Biochemist: The target is small ribosomal subunit protein uS11: MAVVKKKRNVVVGRVHICATYNNVIVTIADQQGHVLVTTSAGACNFKGSKKSTPYAAQETVARAVKAVIERNGMKTVSVCISGPGAGREAAIRAVQACNLNVTSIKDVTKLPHNGCKLPKRRRV

The starting nanobody is: QVQLQESGGGLVQAGGSLRLSCAASGRTFIIYVMGWFRQAPGKEREFVAAIRRYRNLSYDADSVKGRFAISRDNAKNTVYLQMNSLKPEDTAVYYCAASRDSTISLSAEDYDYWGQGTQVTVSS

Computed backbone of the complex, before any changes:
């Protein structure tokens, strides 16, 4: 008997990290934008000002990524990062440290409605 | 048209350091990302590091994290790759690349302009 993915197999996905002054929120979705996991520093039991620290960012990313690897078999991601919070760089490093292939990183801070979309076509 | 010119390659002993430079000329205002790829004999071209020109965002490959640092001087349209603690496996031709897309991509196919490359050789 093959023990396979617990849920729908999603090999390629998108990681969205919002690092505000007050919190870190990580959302992982498939390429169509369907959310698979949402986690925040608060959900990882960080409180108050600790929710926006580099350590909280690292833990929050690690938990979200571990979940989609185990549940969906995710292997490859593009990354969108927004916000000025102290956990911003730690979140990027945390994604890199996870067992995922990162294809691109985009900073979407203060961008319009199109900010986190990963373009599939190259402009000429 | 944009032209990229690398410099700074050479022969160095393991543990040593080199700094690569890549100067962009021509219509440089259309370039949003600059970075470095490398290619060892018999291997595919591999992402090393890239940096946004107009935002505080850079990204390093896991294989060089902590040893290499990318930086920029926008007044000179130049990016630098500081390479420390060099290992024989860092031996490769290093190519400067530039993209009109604001996303840092780890795929060589997403870069619009390329330099001719500069050889870096790290001896045991």
């Amino acid at each position: 008997m093959a023990v396979v993915k617990k849920k729908r197999n999603v090999v390629v996905g998108r990681v969205h990290i919002c690092a505000t002054y007050n919190n870190v929120i990580v959302t992982i979705a498939d390429q169509q934008g369907h959310v698979l996991v949402t986690t925040s520093a608060g959900a990882c039991n960080f409180k108050g000002s600790k929710k926006s620290t580099p350590y909280a960012a690292q833990e929050t990313v690690a938990r979200a990524v571990k979940a989609v690897i185990e549940r969906n078999g995710m292997k490859t991601v593009s990354v969108c990062i927004s916000g000025p919070g102290a956990g911003r760089e730690a979140a990027i490093r945390a994604v890199q440290a996870c067992n995922l292939n990162v294809t691109s990183i985009k900073d979407v801070t203060k961008l319009p409605h199109n900010g986190c979309k990963l373009p599939k076509r190259r402009r000429v | 048209q944009v032209q990229l010119q690398e410099s700074g390659g050479g022969l160095v002993q393991a543990g040593g350091s080199l700094r690569l430079s890549c100067a962009a000329s021509g219509r440089t205002f259309i370039i949003y990302v600059m970075g470095w790829f490398r290619q060892a004999p018999g291997k595919e071209r591999e992402f090393v590091a890239a940096i946004r020109r107009y935002r505080n965002l850079s990204y390093d490959a896991d294989s060089v994290k902590g040893r290499f640092a990318i930086s920029r001087d926008n007044a000179k349209n130049t990016v630098y790759l500081q390479m420390n603690s060099l290992k024989p496996e860092d031996t490769a031709v290093y190519y400067c690349a530039a993209s009109r897309d604001s996303t840092i991509s780890l795929s060589a196919e997403d870069y619009d302009y390329w330099g001719q490359g500069t050889q870096v050789t790290v001896s045991s």

Structural biologist: Structures and outcomes alike are computed rather than measured, with each effect judged by comparing predicted interfaces.

Biochemist: Numbering each chain sequentially, what does Arg52Ser/Ile104Leu do to the nanobody?

Structural biologist: It ranks lower than the starting design, our template. In the template, CDR2's Arg52 grazes target Asp107, and CDR3's Ile104 shares a backbone hydrogen bond with target Ile105. The variant cannot be placed reliably, and the two effects cannot be separated.

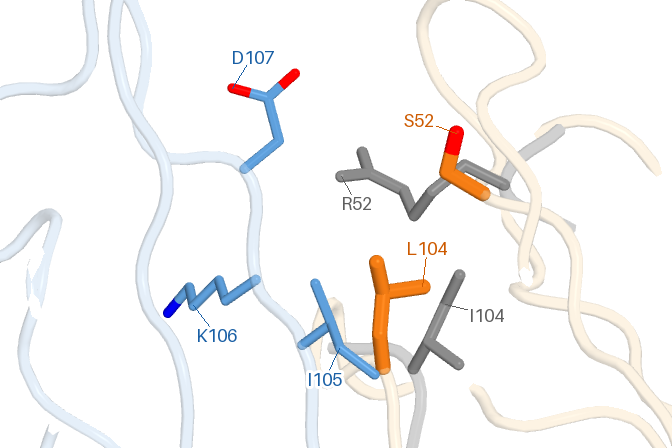
Arg52Ser/Ile104Leu is overlaid on the template's pose near target Ile105, Lys106 and Asp107, with old side chains gray, new ones orange and target residues blue. These views use one predicted model apiece and draw its polar contacts as dashes; some don't hold up in repeat predictions, and the text doesn't count them.

Biochemist: What about Leu106Ile in CDR3?

Structural biologist: Predicted binding is weaker. Leu106 rests against target Thr103, and their backbones hydrogen-bond. Isoleucine branches closer to the backbone and might disturb that pairing, but its position is too uncertain to tell.

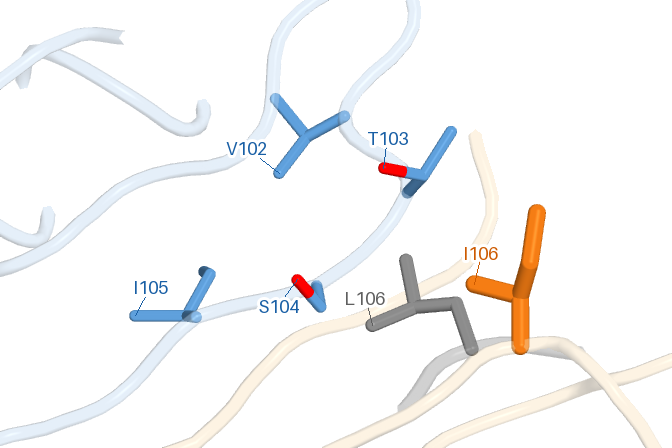
Leu106Ile is shown beside target Val102 through Ile105.

Biochemist: And Leu57Val in CDR2?

Structural biologist: The calculation disfavors it. Leu57 lies against target Ile105 and Asp107. The shorter valine may not reach them, though no dependable binding arrangement emerges to check.

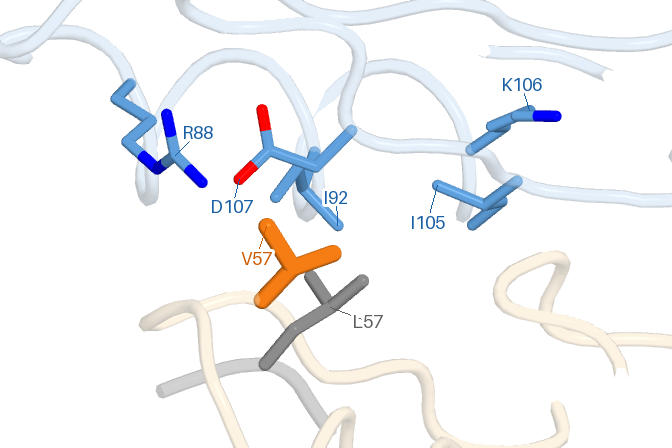
Leu57Val is shown near target Ile92, Ile105 and Asp107.

Biochemist: How does Leu57Tyr/Ile104Leu fare?

Structural biologist: It is expected to hurt. A bulky ring replaces the leucine touching target Ile105 and Asp107, while binder position 104, backbone-bonded to that same isoleucine, changes shape. The new contacts are uncertain, and either change could be responsible.

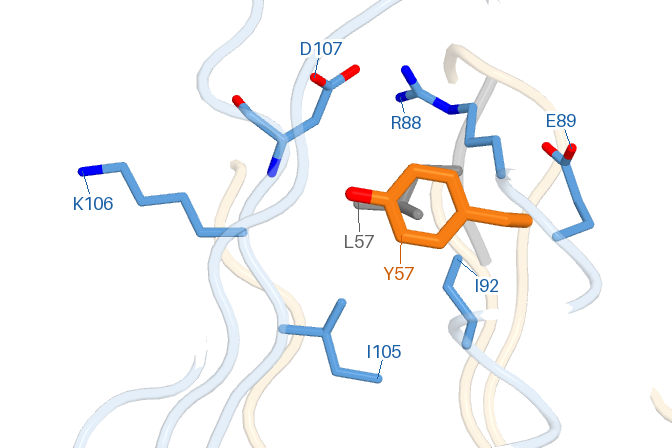
Leu57Tyr is shown near target Arg88, Ile92, Ile105 and Asp107.

Biochemist: What happens with Ser99Asp/Asp101Phe?

Structural biologist: It ranks lower. Neither original CDR3 residue touches the target consistently, and the variant has no trustworthy placement, so contacts don't explain the loss.

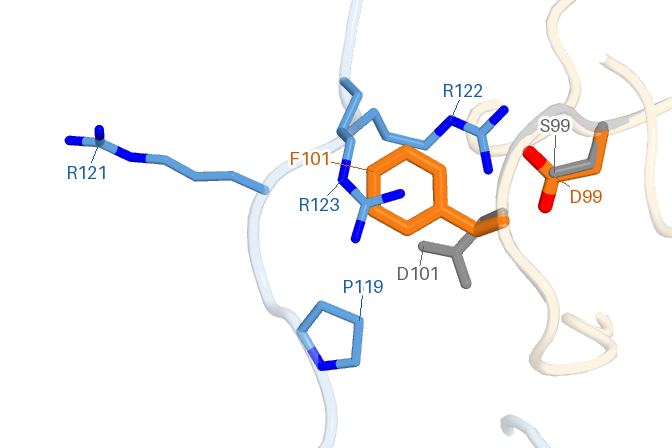
Ser99Asp/Asp101Phe is overlaid on the template's pose near target Pro119, Arg121, Arg122 and Arg123.

Biochemist: And Thr103Ile/Glu109Lys, also in CDR3?

Structural biologist: The pair is predicted to be damaging. Binder Thr103 sits against target Lys106, while Glu109 has no lasting contact. The variant removes a hydroxyl and reverses a charge, but its docking is unclear, and neither change can be singled out.

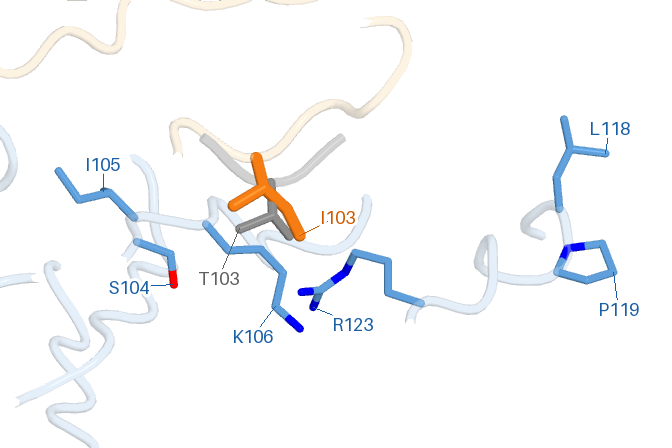
Thr103Ile is shown near target Ser104, Ile105 and Lys106.

Biochemist: What does Thr103Val do alone?

Structural biologist: It weakens predicted binding. Valine keeps threonine's shape but has a methyl in place of the hydroxyl, so polarity may matter beside target Lys106. That is an inference, since the variant's placement is unreliable.

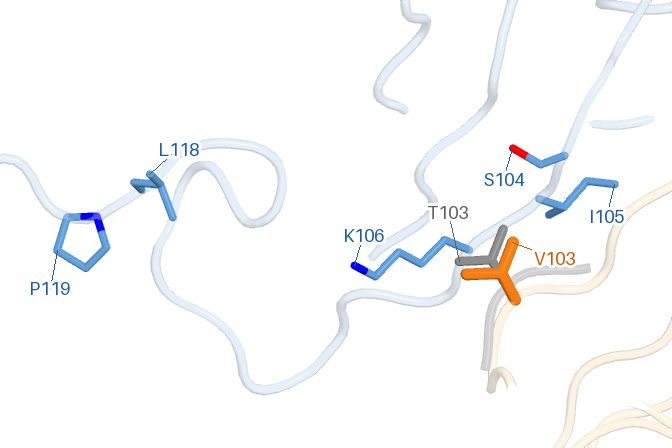
Thr103Val is shown near target Ser104, Ile105 and Lys106.

Biochemist: How about Tyr54Arg/Glu109Lys?

Structural biologist: Predicted binding is far stronger, and this becomes the template. Neither binder position 54, in CDR2, nor 109 contacts the target steadily before or after, and binder Arg55 even loses its hydrogen bond to the backbone of target Thr109. Contacts therefore don't explain the gain. Both changes make the binder more positive, but neither can take the credit alone.

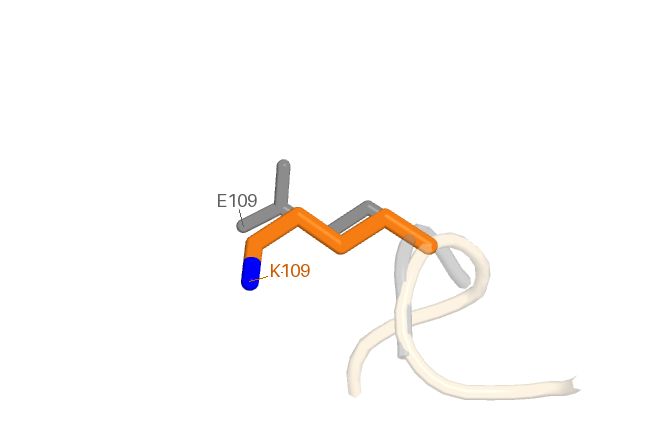
Glu109Lys is shown, with no target residue close enough to draw.

Biochemist: What does Ile104Leu do on this template?

Structural biologist: It ranks far lower. Ile104 pairs its backbone with target Ile105, whereas the leucine variant cannot be docked with confidence. Leucine has the same backbone groups, so perhaps the difference lies in isoleucine's preference for an extended shape, which suits pairing with a target strand.

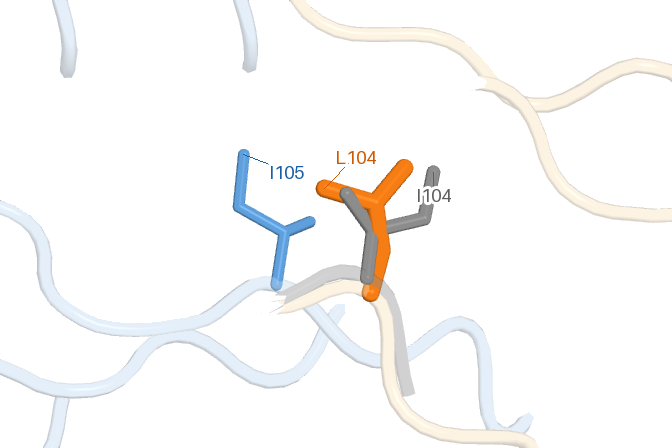
Ile104Leu is shown beside target Ile105.

Biochemist: And Ser105Thr/Leu106Ile?

Structural biologist: The calculation strongly disfavors it. Binder Ser105 brushes target Thr103 and Ser104, while Leu106 holds target Thr103 through packing and a backbone bond. Both replacements add branching near the backbone, possibly crowding this stretch of CDR3, but their contacts remain unresolved.

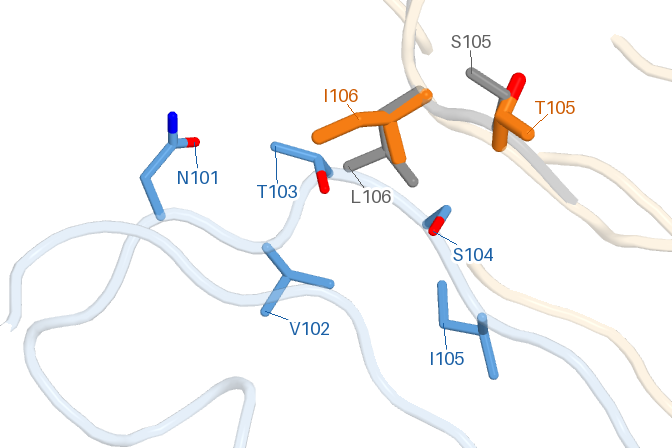
Ser105Thr/Leu106Ile is overlaid on the template's pose beside target Asn101 through Ile105.

Biochemist: What about Phe29Ser in CDR1?

Structural biologist: It is expected to help, and it joins the template. A large hydrophobic ring gives way to a small polar group. Neither keeps contact with the target, so the interface offers no direct explanation.

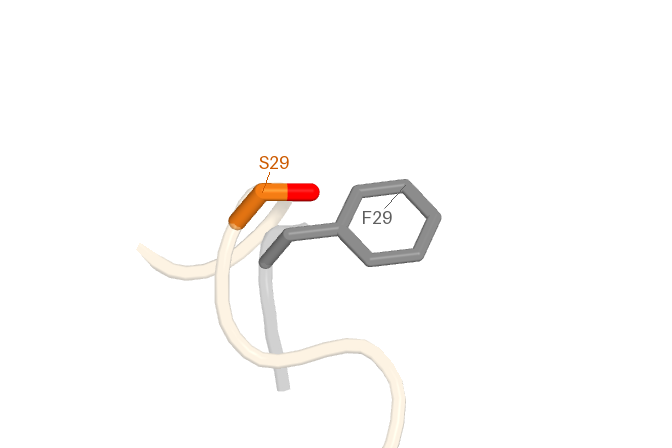
Phe29Ser is shown, with no target residue within drawing range.

Biochemist: How does Asp101Ser/Ile104Leu compare?

Structural biologist: Predicted binding is weaker. Binder position 101 has no persistent contact either way. Leu104 keeps the backbone bond to target Ile105 and adds packing against it, so the contacts don't account for the decline. More contact need not mean a better design.

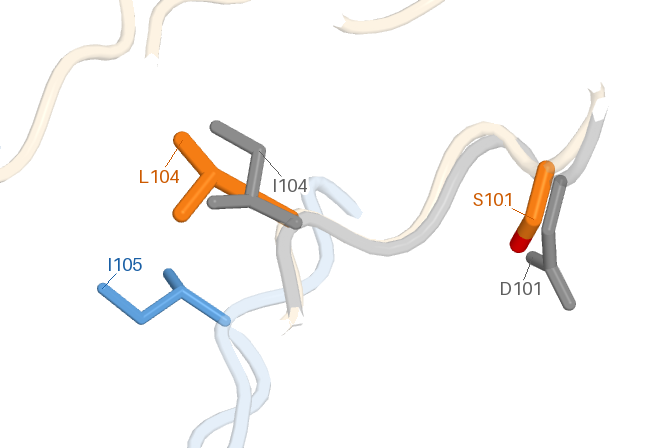
Asp101Ser/Ile104Leu is shown with target Ile105.

Biochemist: And Ile30Ser in CDR1?

Structural biologist: It is predicted to be tolerated, ranking about level with the template, which keeps Ile30. Neither side chain engages the target steadily, consistent with the lack of effect.

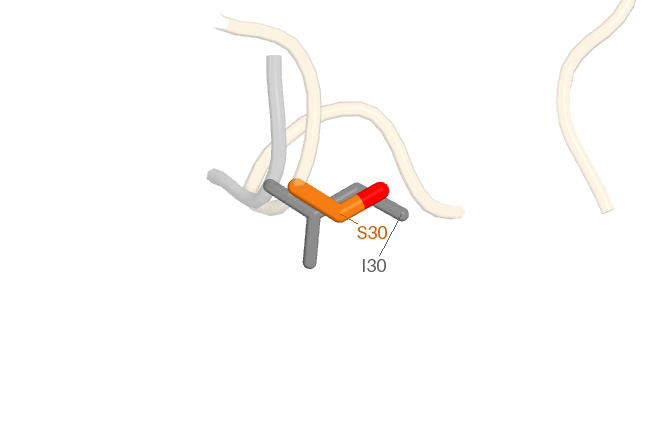
Ile30Ser is shown, with no target residue near enough to include.

Biochemist: What does Arg52Ser do alone?

Structural biologist: It is predicted to be advantageous and is carried forward. Arg52's glancing contact with target Asp107 disappears, while binder Arg55 regains the packing against that aspartate seen in the starting design. A small, neutral neighbor may let Arg55 settle more easily. This change was also in the first, lower-ranking variant, so a pair's outcome is a poor guide to each member.

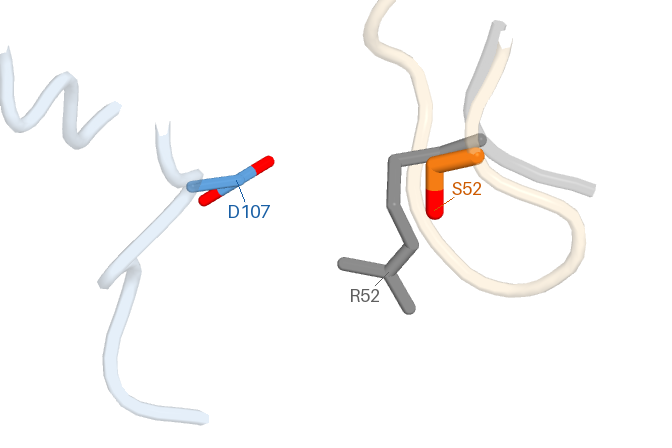
Arg52Ser is shown near target Asp107.

Biochemist: What about Thr103Pro/Ile104Leu?

Structural biologist: It ranks far lower. Pro103 still meets target Lys106, and Leu104 retains the backbone bond to target Ile105. Target Gln96 loses its hydrogen bond to the backbone of binder Asp60 and gains one with binder Tyr59. These shifts hardly explain so large a drop. Proline may constrain the loop, but Ile104Leu was strongly disfavored alone.

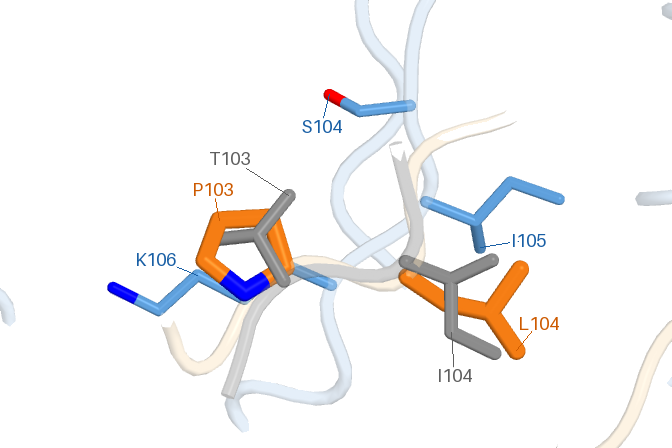
Thr103Pro/Ile104Leu is shown beside target Ser104, Ile105 and Lys106.

Biochemist: And Tyr59Ile in CDR2?

Structural biologist: That change is expected to hurt. Tyr59 spans target Ile92 and Gln96 on a helix, Val102 in a loop and Ile105 on a strand. Isoleucine reaches only Ile105, suggesting that this largely hydrophobic patch needs the ring's breadth.

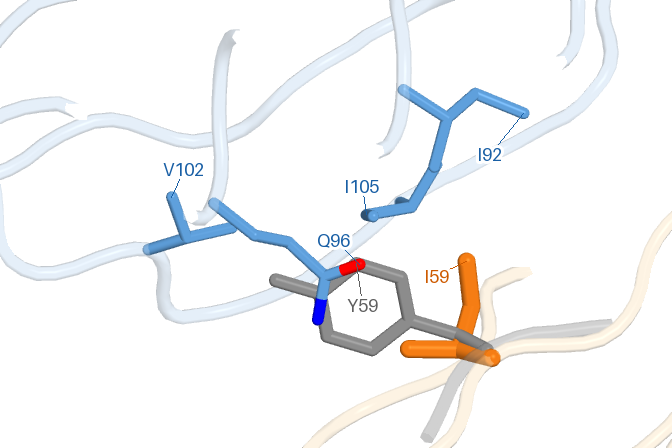
Tyr59Ile is shown among target Ile92, Gln96, Val102 and Ile105.

Biochemist: How does Thr103Ser/Leu106Lys fare?

Structural biologist: It is disfavored by the calculation. Where binder Thr103 pressed against target Lys106, serine only skims target Ser104 through Lys106. The binder's new lysine keeps the backbone bond to target Thr103 but shifts its packing to target Val102, also hydrogen-bonding to that residue's backbone. Lost packing at either position could be the cause.

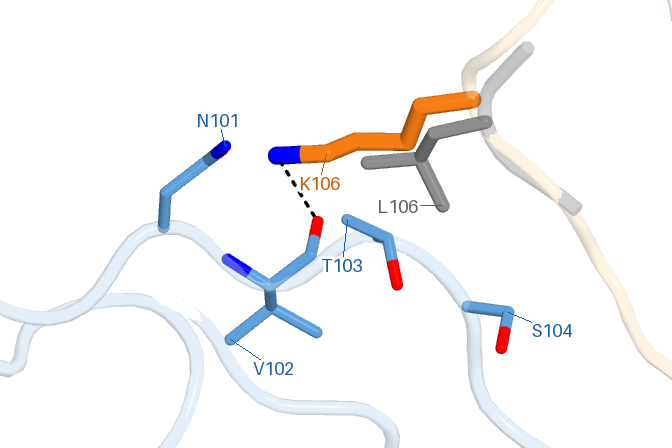
Leu106Lys is shown beside target Asn101 through Ser104.

Biochemist: Which design ranks highest overall?

Structural biologist: The one carrying Phe29Ser/Arg52Ser/Tyr54Arg/Glu109Lys, with a confidently modelled interface and far stronger predicted binding than the start: QVQLQESGGGLVQAGGSLRLSCAASGRTSIIYVMGWFRQAPGKEREFVAAISRRRNLSYDADSVKGRFAISRDNAKNTVYLQMNSLKPEDTAVYYCAASRDSTISLSAKDYDYWGQGTQVTVSS

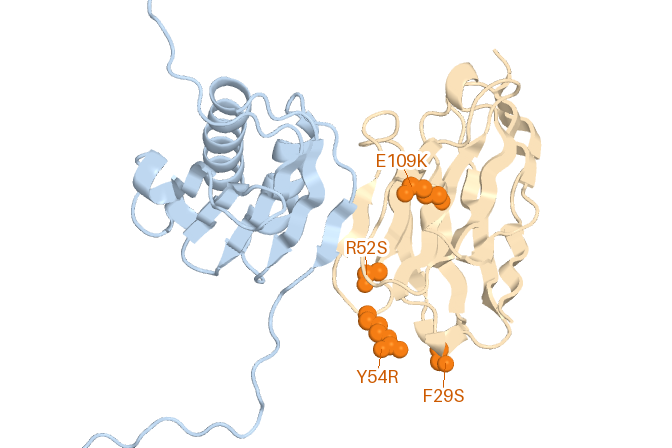
The final complex shows the target in pale blue and the binder in pale orange, with side chains that differ from the start as orange spheres.

Biochemist: So what does this target want from a binder?

Structural biologist: The predictions favor a CDR3 that pairs backbones with the target, binder Ile104 with target Ile105 and binder Leu106 with target Thr103. Hydrophobic shape matters there, since swapping leucine and isoleucine is disfavored at either position. Against target Lys106 they favor binder Thr103, perhaps for both its hydroxyl and its methyl.

In CDR2, they favor Tyr59's broad ring over target Ile92, Gln96, Val102 and Ile105, and Leu57's hydrophobic reach to target Ile105 and Lys106. In the final model, the binder's positive Arg55 forms a salt bridge with target Asp107 and again hydrogen-bonds to the backbone of target Thr109. The backbone of binder Asn56 bonds to target Arg88, while framework Asp60, Asp62 and Lys65 engage target Gln96. No variant tests these supporting residues directly.

Outside the steady contacts, the predictions favor serine at binder positions 29 and 52, and Arg54 together with Lys109. They argue against shrinking binder Leu57 or Tyr59, and against even conservative replacements of binder Thr103, Ile104 or Leu106.